# Interface variants of a minibinder against a Streptomyces cupredoxin domain-containing protein

The starting design was a 63-residue minibinder that rested its first helix and third strand against a cupredoxin domain-containing protein from Streptomyces. All structures and outcomes described here were computed, and none was verified experimentally.

Target sequence: MQHSPARSLRRLFTAPLTALALGALLTGPAAPAAGAGAGAGRTMTETTVVIEGYEFVPASVTIHAGDSVRWVNKDYDEHTSTSDEPGWDSGAIVPDGDFTQVFPTRGTFSYHCDFHSTLTGKVIVE

Starting design: DTEEYVRSILYIYDVYRAQGNRAEFVEKKGGKLYLVIYLPGRTLQVQIPKEHIDAVREAIRRR

Backbone model:
């Protein structure tokens, strides 16, 4: 992989106009988006799930297609976020580590921790 | 459905790059395909579902 970011950065104008920006308006995981993006139509938002006390908190989250979920591990053990059906696998999330998964399309996605079989959760994508 | 997935994954790629982040589609052994996005202090990987890999590859080639 030679110079991955080379010229692409200089061609930033991409499109969606502007508004993207970054969530300057909506930077937290709690920003709901109704299809208004950092460009052509909606802001993509990130919802945080904390892993603490051997639980996913919240255990069920609802987001919109294109949004993401970020898992943050606040336990002293490693955990994973691993989809029950093939979809994603964070690998080990170390204490204070995190993992973010983007959900491009609608569906209900159950998941678990590979290390602790009773630790389960669900992402509902509308 | 495959068409919707391709539009969504490429839109996501474009949005992250428009925000100044580096992102790339990475082929791995076993014919697997990932979208990798490098954020400040962390990396996001999105594995492309097997049923959509060929369509995503083709869409990338057309760009």
């Amino acid at each position: 992989m030679q110079h991955s970011p080379a010229r692409s950065l200089r061609r930033l104008f991409t499109a969606p106009l502007t508004a993207l920006a970054l969530g300057a308006l909506l930077t937290g995981p709690a920003a709901p988006a109704a299809g208004a993006g950092a460009g052509a139509g909606r802001t993509m938002t990130e919802t945080t799930v904390v892993i603490e006390g051997y639980e996913f908190v919240p255990a069920s989250v609802t987001i919109h297609a294109g949004d993401s979920v970020r898992w943050v591990n606040k336990d002293y053990d490693e955990h994973t976020s691993t989809s029950d059906e093939p979809g994603w696998d964070s690998g080990a999330i170390v204490p204070d580590g995190d993992f973010t998964q983007v959900f491009p399309t609608r569906g209900t996605f159950s998941y678990h921790c590979d290390f602790h079989s009773t630790l389960t959760g669900k992402v509902i994508v509308e | 459905d495959t068409e919707e997935y391709v539009r969504s994954i490429l839109y996501i790629y474009d949005v992250y790059r428009a925000q100044g982040n580096r992102a790339e589609f990475v082929e791995k052994k076993g014919g697997k395909l990932y979208l990798v996005i490098y954020l400040p202090g962390r990396t996001l990987q999105v594995q492309i579902p097997k049923e959509h890999i060929d369509a995503v590859r083709e869409a990338i080639r057309r760009r």

Along binder helix 1, Tyr5 lay against target Pro104 and Thr105, while Ser8 touched Pro104 and hydrogen-bonded to its backbone. Binder Tyr11, Ile12 and Val15 gathered around target Met44, with Ile12 also reaching Gly66, Val102 and Pro104. On binder strand 3, Leu44 and Val46 covered target Thr100 and Val102, respectively. Binder Arg42 formed salt bridges with target Glu46 and Asp98 and a hydrogen bond with Thr100, close to the positive charge of Arg70.

## Helix 1 and the target loops

The helix 1 mutation p.Gln19Ile ranked worse than the starting design. Binder Gln19 had made no persistent target contact, and the isoleucine variant could not be placed reliably, so the contacts did not explain the decline.

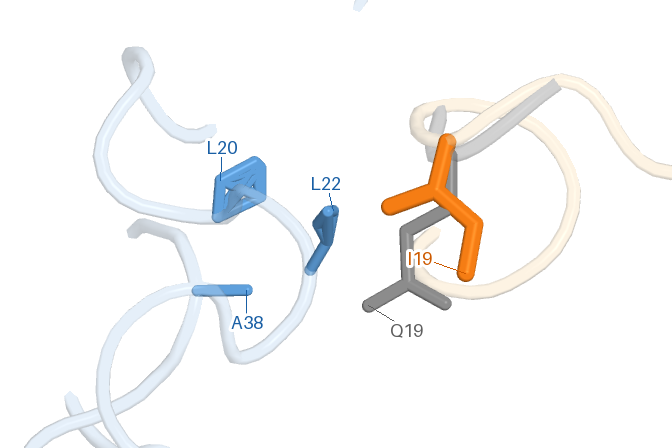
p.Gln19Ile overlaid on the parent pose near target Leu20, Leu22 and Ala38, with the old side chain gray, the new one orange and target residues blue. Dashes in these pictures mark polar contacts in a single prediction; the discussion ignores those that don't recur across predictions.

One turn back along the helix, p.Val15Tyr scored far above the starting design and became the parent sequence. Valine had touched only target Met44, whereas tyrosine also lay against Thr43 and hydrogen-bonded to the Met44 backbone. The binder shifted, bringing its Tyr11 onto target Gly39. A long aromatic side chain with a polar tip plausibly suited a loop offering both nonpolar surface and exposed backbone.

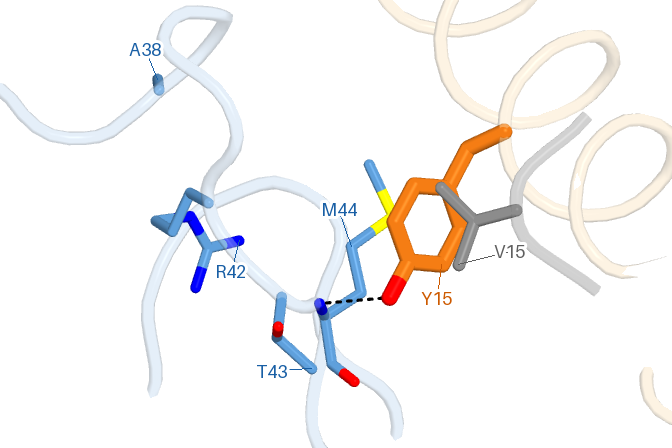
p.Val15Tyr beside target Ala38, Arg42, Thr43 and Met44.

The design carrying p.Ser8Tyr greatly underperformed the parent sequence in silico. Serine had fitted against target Pro104 and bonded to its backbone, but with tyrosine no dependable binding arrangement emerged. The ring was probably too large for this close approach of helix and loop.

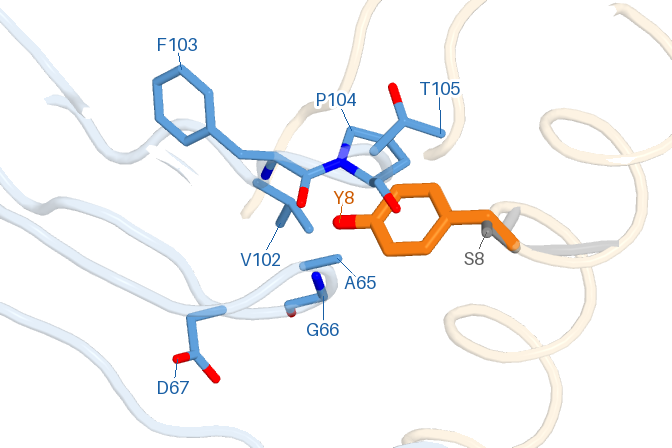
p.Ser8Tyr overlaid on the parent pose, near target residues including Gly66, Val102, Pro104 and Thr105.

The mutation p.Tyr15Asn was predicted to weaken binding sharply. Asparagine still touched target Met44 but lost the backbone hydrogen bond and the Thr43 contact, and the binder moved so that its Tyr16 met Met44. The shorter amide apparently could not reproduce the tyrosine's interactions, and the rearrangement did not compensate.

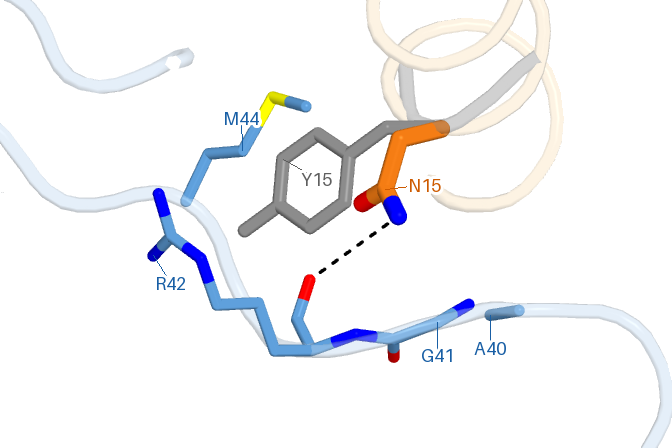
p.Tyr15Asn with target Ala40, Gly41, Arg42 and Met44, the parent overlaid on the new pose.

At the same position, p.Tyr15Thr scored below the parent sequence. Threonine likewise kept only the packing against target Met44, which binder Tyr16 joined in an altered pose. A hydroxyl on a valine-sized side chain seemed unable to reach the loop backbone, and Tyr15 was retained.

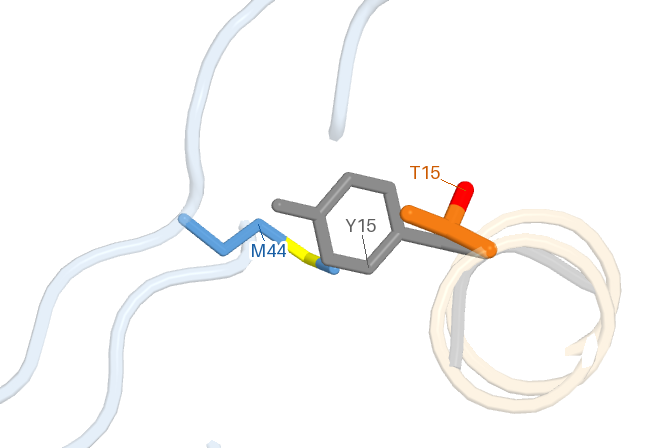
p.Tyr15Thr with target Met44, the parent overlaid on the new pose.

## Strand pairing and the helix tyrosines

On binder strand 3, p.Gln47Ala outperformed the parent sequence in silico and was carried forward with p.Val15Tyr. Glutamine had only grazed target Gly87 and Gln101, and alanine made similarly faint contact with these and Trp88. Elsewhere, binder Gln45 gained a main-chain hydrogen bond with target Thr100, while binder Ile9 left Pro104. Trimming a little-used side chain may have let the binder and target strands pair more closely.

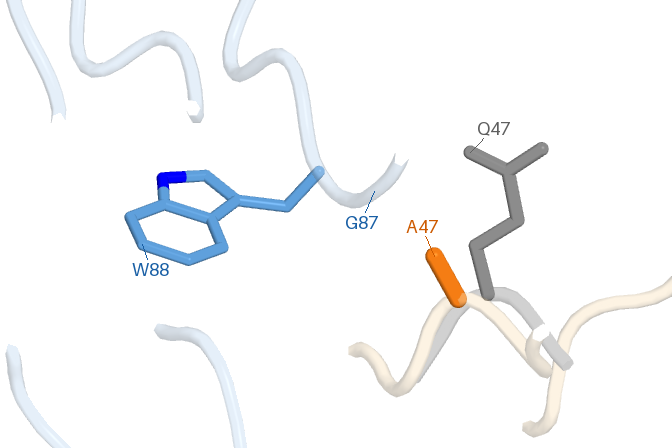
p.Gln47Ala beside target Gly87 and Trp88.

In helix 1, p.Tyr11Met ranked worse than this new parent sequence. Tyrosine had packed against target Met44 and hydrogen-bonded to the Gly41 backbone, whereas methionine merely brushed both. The binder shifted, and its Gln45 lost the main-chain bonds to target Thr100 and Val102. The cost may have come from this disturbed strand pairing more than from the local loss.

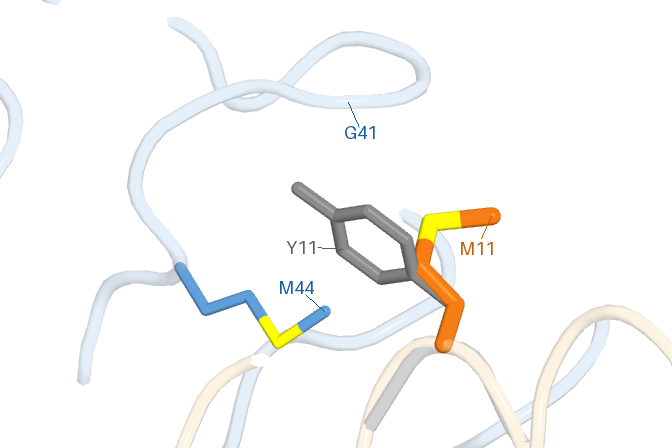
p.Tyr11Met with target Gly41 and Met44, the parent overlaid on the new pose.

Removing a hydroxyl from the helix through p.Tyr16Phe gave a design that scored far below the parent sequence. Binder Tyr16 had made only marginal contact with target Met44, yet the phenylalanine variant had no well-defined placement. The contacts did not account for so large an effect.

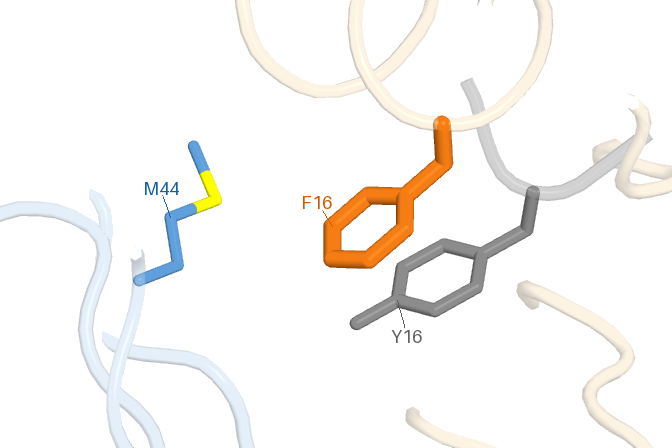
p.Tyr16Phe beside target Met44.

## Strand 3 over target Glu46 and Thr100

The binder mutation p.Arg42Val ranked far worse than the parent sequence. Despite the nearby target Arg70, arginine had formed a salt bridge with Glu46 and a hydrogen bond with Thr100. The valine design could not be positioned with confidence, probably because a short, nonpolar side chain could supply neither interaction.

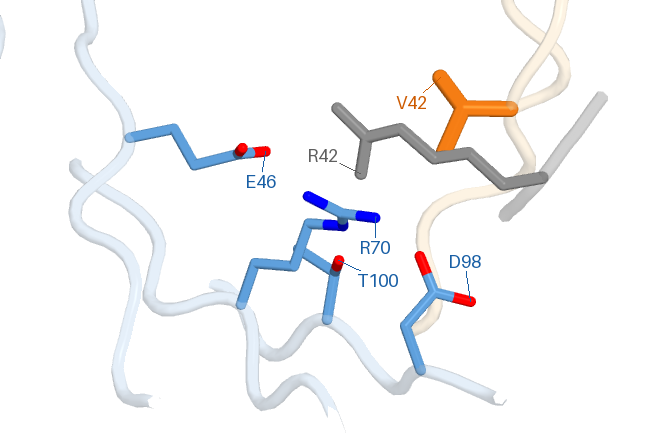
p.Arg42Val among target Glu46, Arg70, Asp98 and Thr100.

Two residues along the strand, p.Leu44Ala was predicted to strengthen binding substantially, and it joined p.Val15Tyr/p.Gln47Ala in the parent sequence. Leucine had contacted target Thr100 and Val102, while alanine touched only Thr100. Since no contact was added, the gain may have reflected relief of crowding where the strands met.

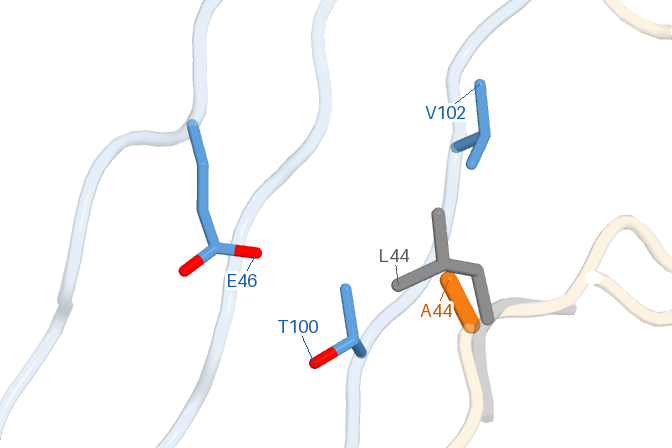
p.Leu44Ala facing target Glu46, Thr100 and Val102.

## The target Met44 loop and the adjoining strands

With p.Tyr11Glu in helix 1, the design ranked level with the updated parent sequence and was not adopted. Tyrosine had lain along target Gly39, Ala40 and Met44 and bonded to the Gly41 backbone, but glutamate only skimmed Met44. In the shifted pose, binder Ser8 gained a hydrogen bond to the target Pro104 backbone, which may have offset the loss.

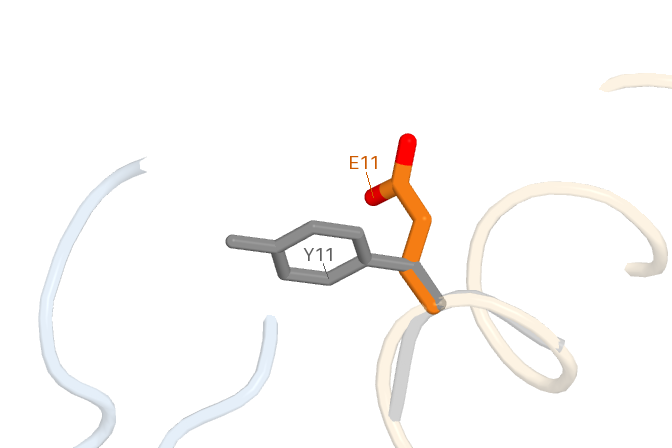
p.Tyr11Glu, the parent overlaid on the new pose, with no target residue near enough to draw.

On strand 3, p.Ala44Arg underperformed the parent sequence by a wide margin in silico. Arginine kept alanine's contact with target Thr100, reached Val102 and formed a salt bridge with Glu46, and binder Ser8 bonded to the Pro104 backbone. However, the binder moved: its Tyr11 lost the bond to target Gly41, its Arg42 left Arg70, and its Gln45 left Phe99. Accommodating the bulk apparently cost more than the new charge pair returned.

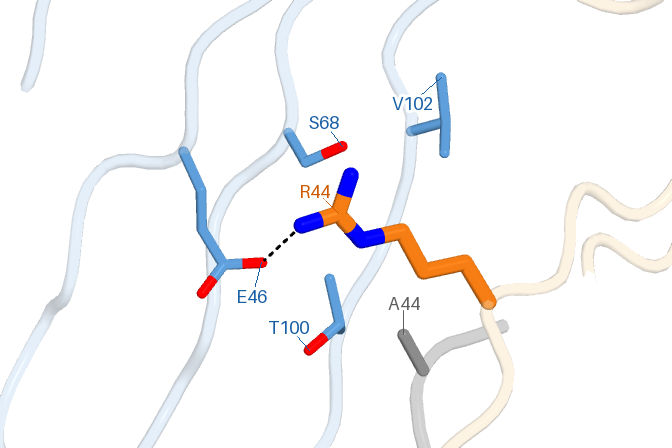
p.Ala44Arg facing target Glu46, Ser68, Thr100 and Val102.

The helix mutation p.Tyr15Ala scored about the same as the parent sequence, which kept its tyrosine. Alanine touched target Met44 but gave up the backbone bond and Thr43. As the binder resettled, its Tyr11 lost the bond to target Gly41 and its Ile12 left Met44 and Val102. In exchange, binder Ile9 met target Pro104, and binder Tyr16 packed against Met44 and hydrogen-bonded to the Gly66 backbone. This alternative fit may explain why alanine was tolerated, although asparagine and threonine had been tested in an earlier parent sequence and were not directly comparable.

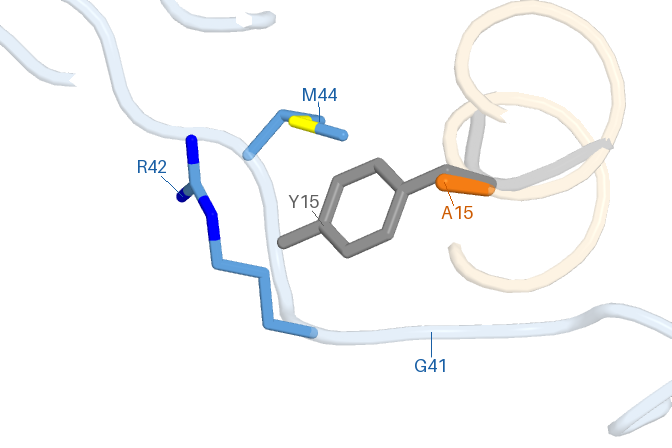
p.Tyr15Ala with target Gly41, Arg42 and Met44, the parent overlaid on the new pose.

## Helix 1 along the target Pro104 loop

Shortening a central helix side chain with p.Ile12Val left the ranking essentially unchanged, and isoleucine stayed. In an adjusted pose, valine preserved the contacts with target Met44, Val102 and Pro104 but not Gly66, while binder Tyr11 lost its hold on Gly39 and Gly41. Either branched hydrophobic residue appeared adequate for this nonpolar patch.

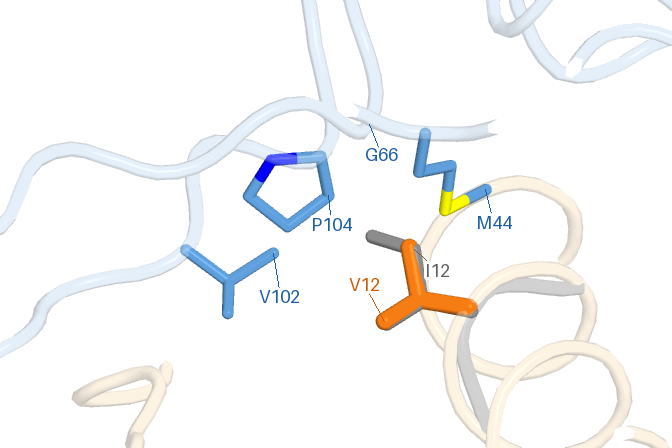
p.Ile12Val with target Met44, Gly66, Val102 and Pro104, the parent overlaid on the new pose.

The p.Ser8Ile design scored on a par with the parent sequence and was set aside. Isoleucine rested on target Pro104 as serine had, although the binder shifted and its Ile12 lost contact with Gly66. Serine lacked its hydrogen bond to Pro104 in this parent, so a moderately sized nonpolar replacement may have sacrificed little.

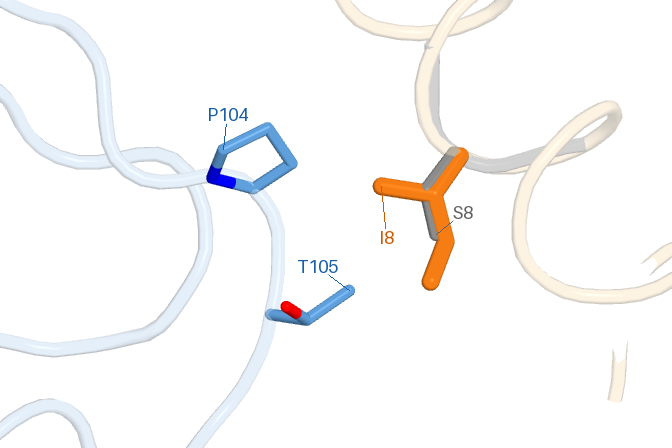
p.Ser8Ile with target Pro104 and Thr105, the parent overlaid on the new pose.

A charge reversal near the start of the helix, p.Glu4Arg, ranked about equal to the parent sequence and was not kept. Glutamate had made glancing contact with target Arg106, and arginine found no lasting partner. The pose changed, with binder Tyr11 leaving target Gly39. Charge at this peripheral position seemed to matter little.

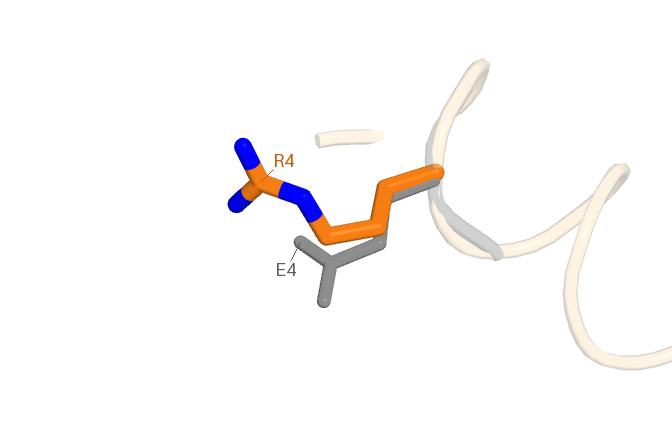
p.Glu4Arg, the parent overlaid on the new pose, with no target residue near enough to draw.

## Strand and loop contacts around target Glu46 and Met44

The strand 3 mutation p.Ala44Gln was predicted to weaken binding markedly. Like alanine, glutamine contacted target Thr100, but the binder was displaced. Its Arg42 moved away from target Arg70 and its Tyr11 left Gly39, while its Ser8 gained a bond to the Pro104 backbone. Together with leucine and arginine, this neutral polar residue suggested that size was the main constraint at binder position 44.

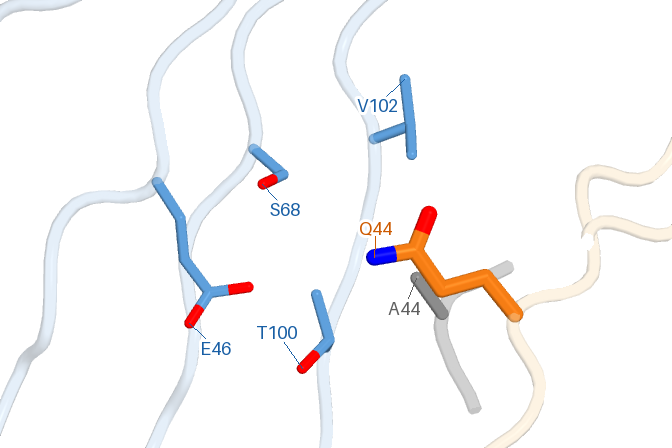
p.Ala44Gln facing target Glu46, Ser68, Thr100 and Val102.

The design bearing p.Arg42Trp scored far below the parent sequence. Binder Arg42 had paired with target Glu46, hydrogen-bonded to Thr100 and lain against the similarly charged Arg70, whereas tryptophan yielded no reliable pose. With small and large hydrophobic replacements both faring poorly, this site appeared to depend on arginine's charge and polar reach.

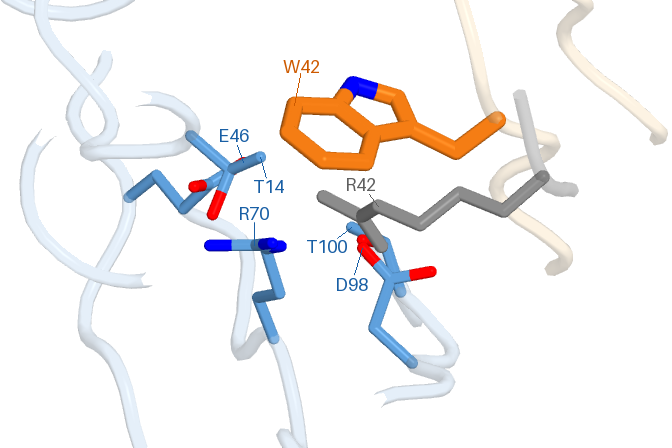
p.Arg42Trp among target Thr14, Glu46, Arg70, Asp98 and Thr100.

In helix 1, p.Tyr11Gln ranked alongside the parent sequence and did not replace it. The pose shifted, and tyrosine's contacts with target Gly39, Ala40, Gly41 and Met44 gave way to a faint touch on Met44. As with glutamate, the result implied that these loop contacts were dispensable in this parent.

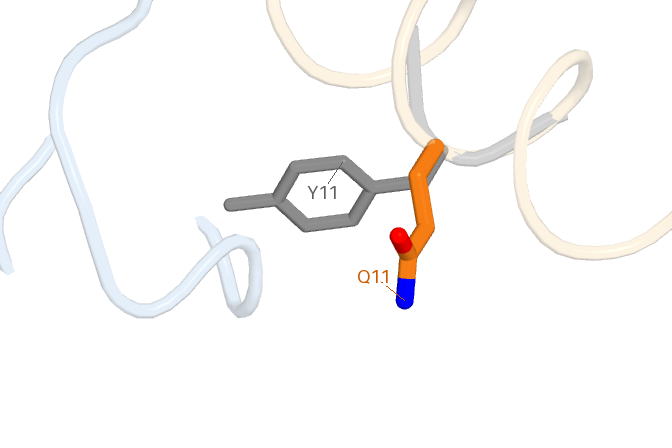
p.Tyr11Gln, the parent overlaid on the new pose, with no target residue near enough to draw.

## The interface as a whole

The best design was p.Val15Tyr/p.Leu44Ala/p.Gln47Ala, which ranked far better than the starting design and had a confidently predicted interface.

Final design: DTEEYVRSILYIYDYYRAQGNRAEFVEKKGGKLYLVIYLPGRTAQVAIPKEHIDAVREAIRRR

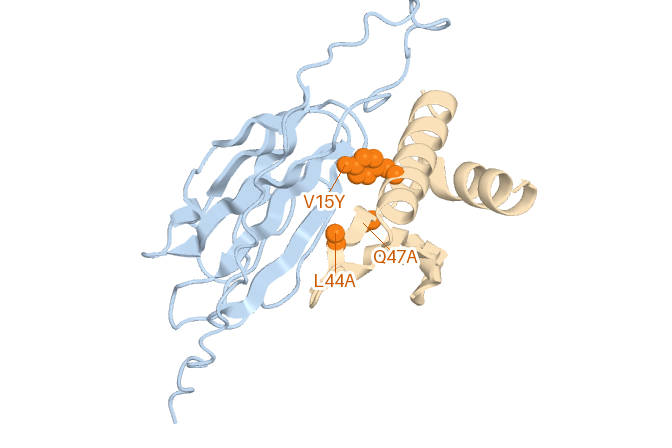
The whole final complex, with the target pale blue, the binder pale orange and side chains differing from the starting design as orange spheres.

The predictions favored a helix spanning target Met44 and Pro104. A branched hydrophobic residue suited binder position 12, and Tyr5 covered target Pro104 and Thr105. Binder position 8 accepted serine or isoleucine but not tyrosine. At binder position 15, a tyrosine reaching the target Met44 backbone was preferred to valine, threonine or asparagine, although alanine matched it in the final background with a different fit. That background also tolerated glutamate or glutamine at binder position 11, where methionine had been unfavorable earlier.

On binder strand 3, the predictions favored Gln45 pairing through its backbone with target Thr100 and Val102, Val46 covering Val102 and Pro104, and small alanines at positions 44 and 47. Binder position 42 called for arginine directed at target Glu46 and Thr100. The predictions argued against hydrophobic replacements for that arginine and against bulk at binder position 44, even when it brought a salt bridge. They also disfavored p.Tyr16Phe and p.Gln19Ile, indicating that a residue with little target contact was not necessarily free to change.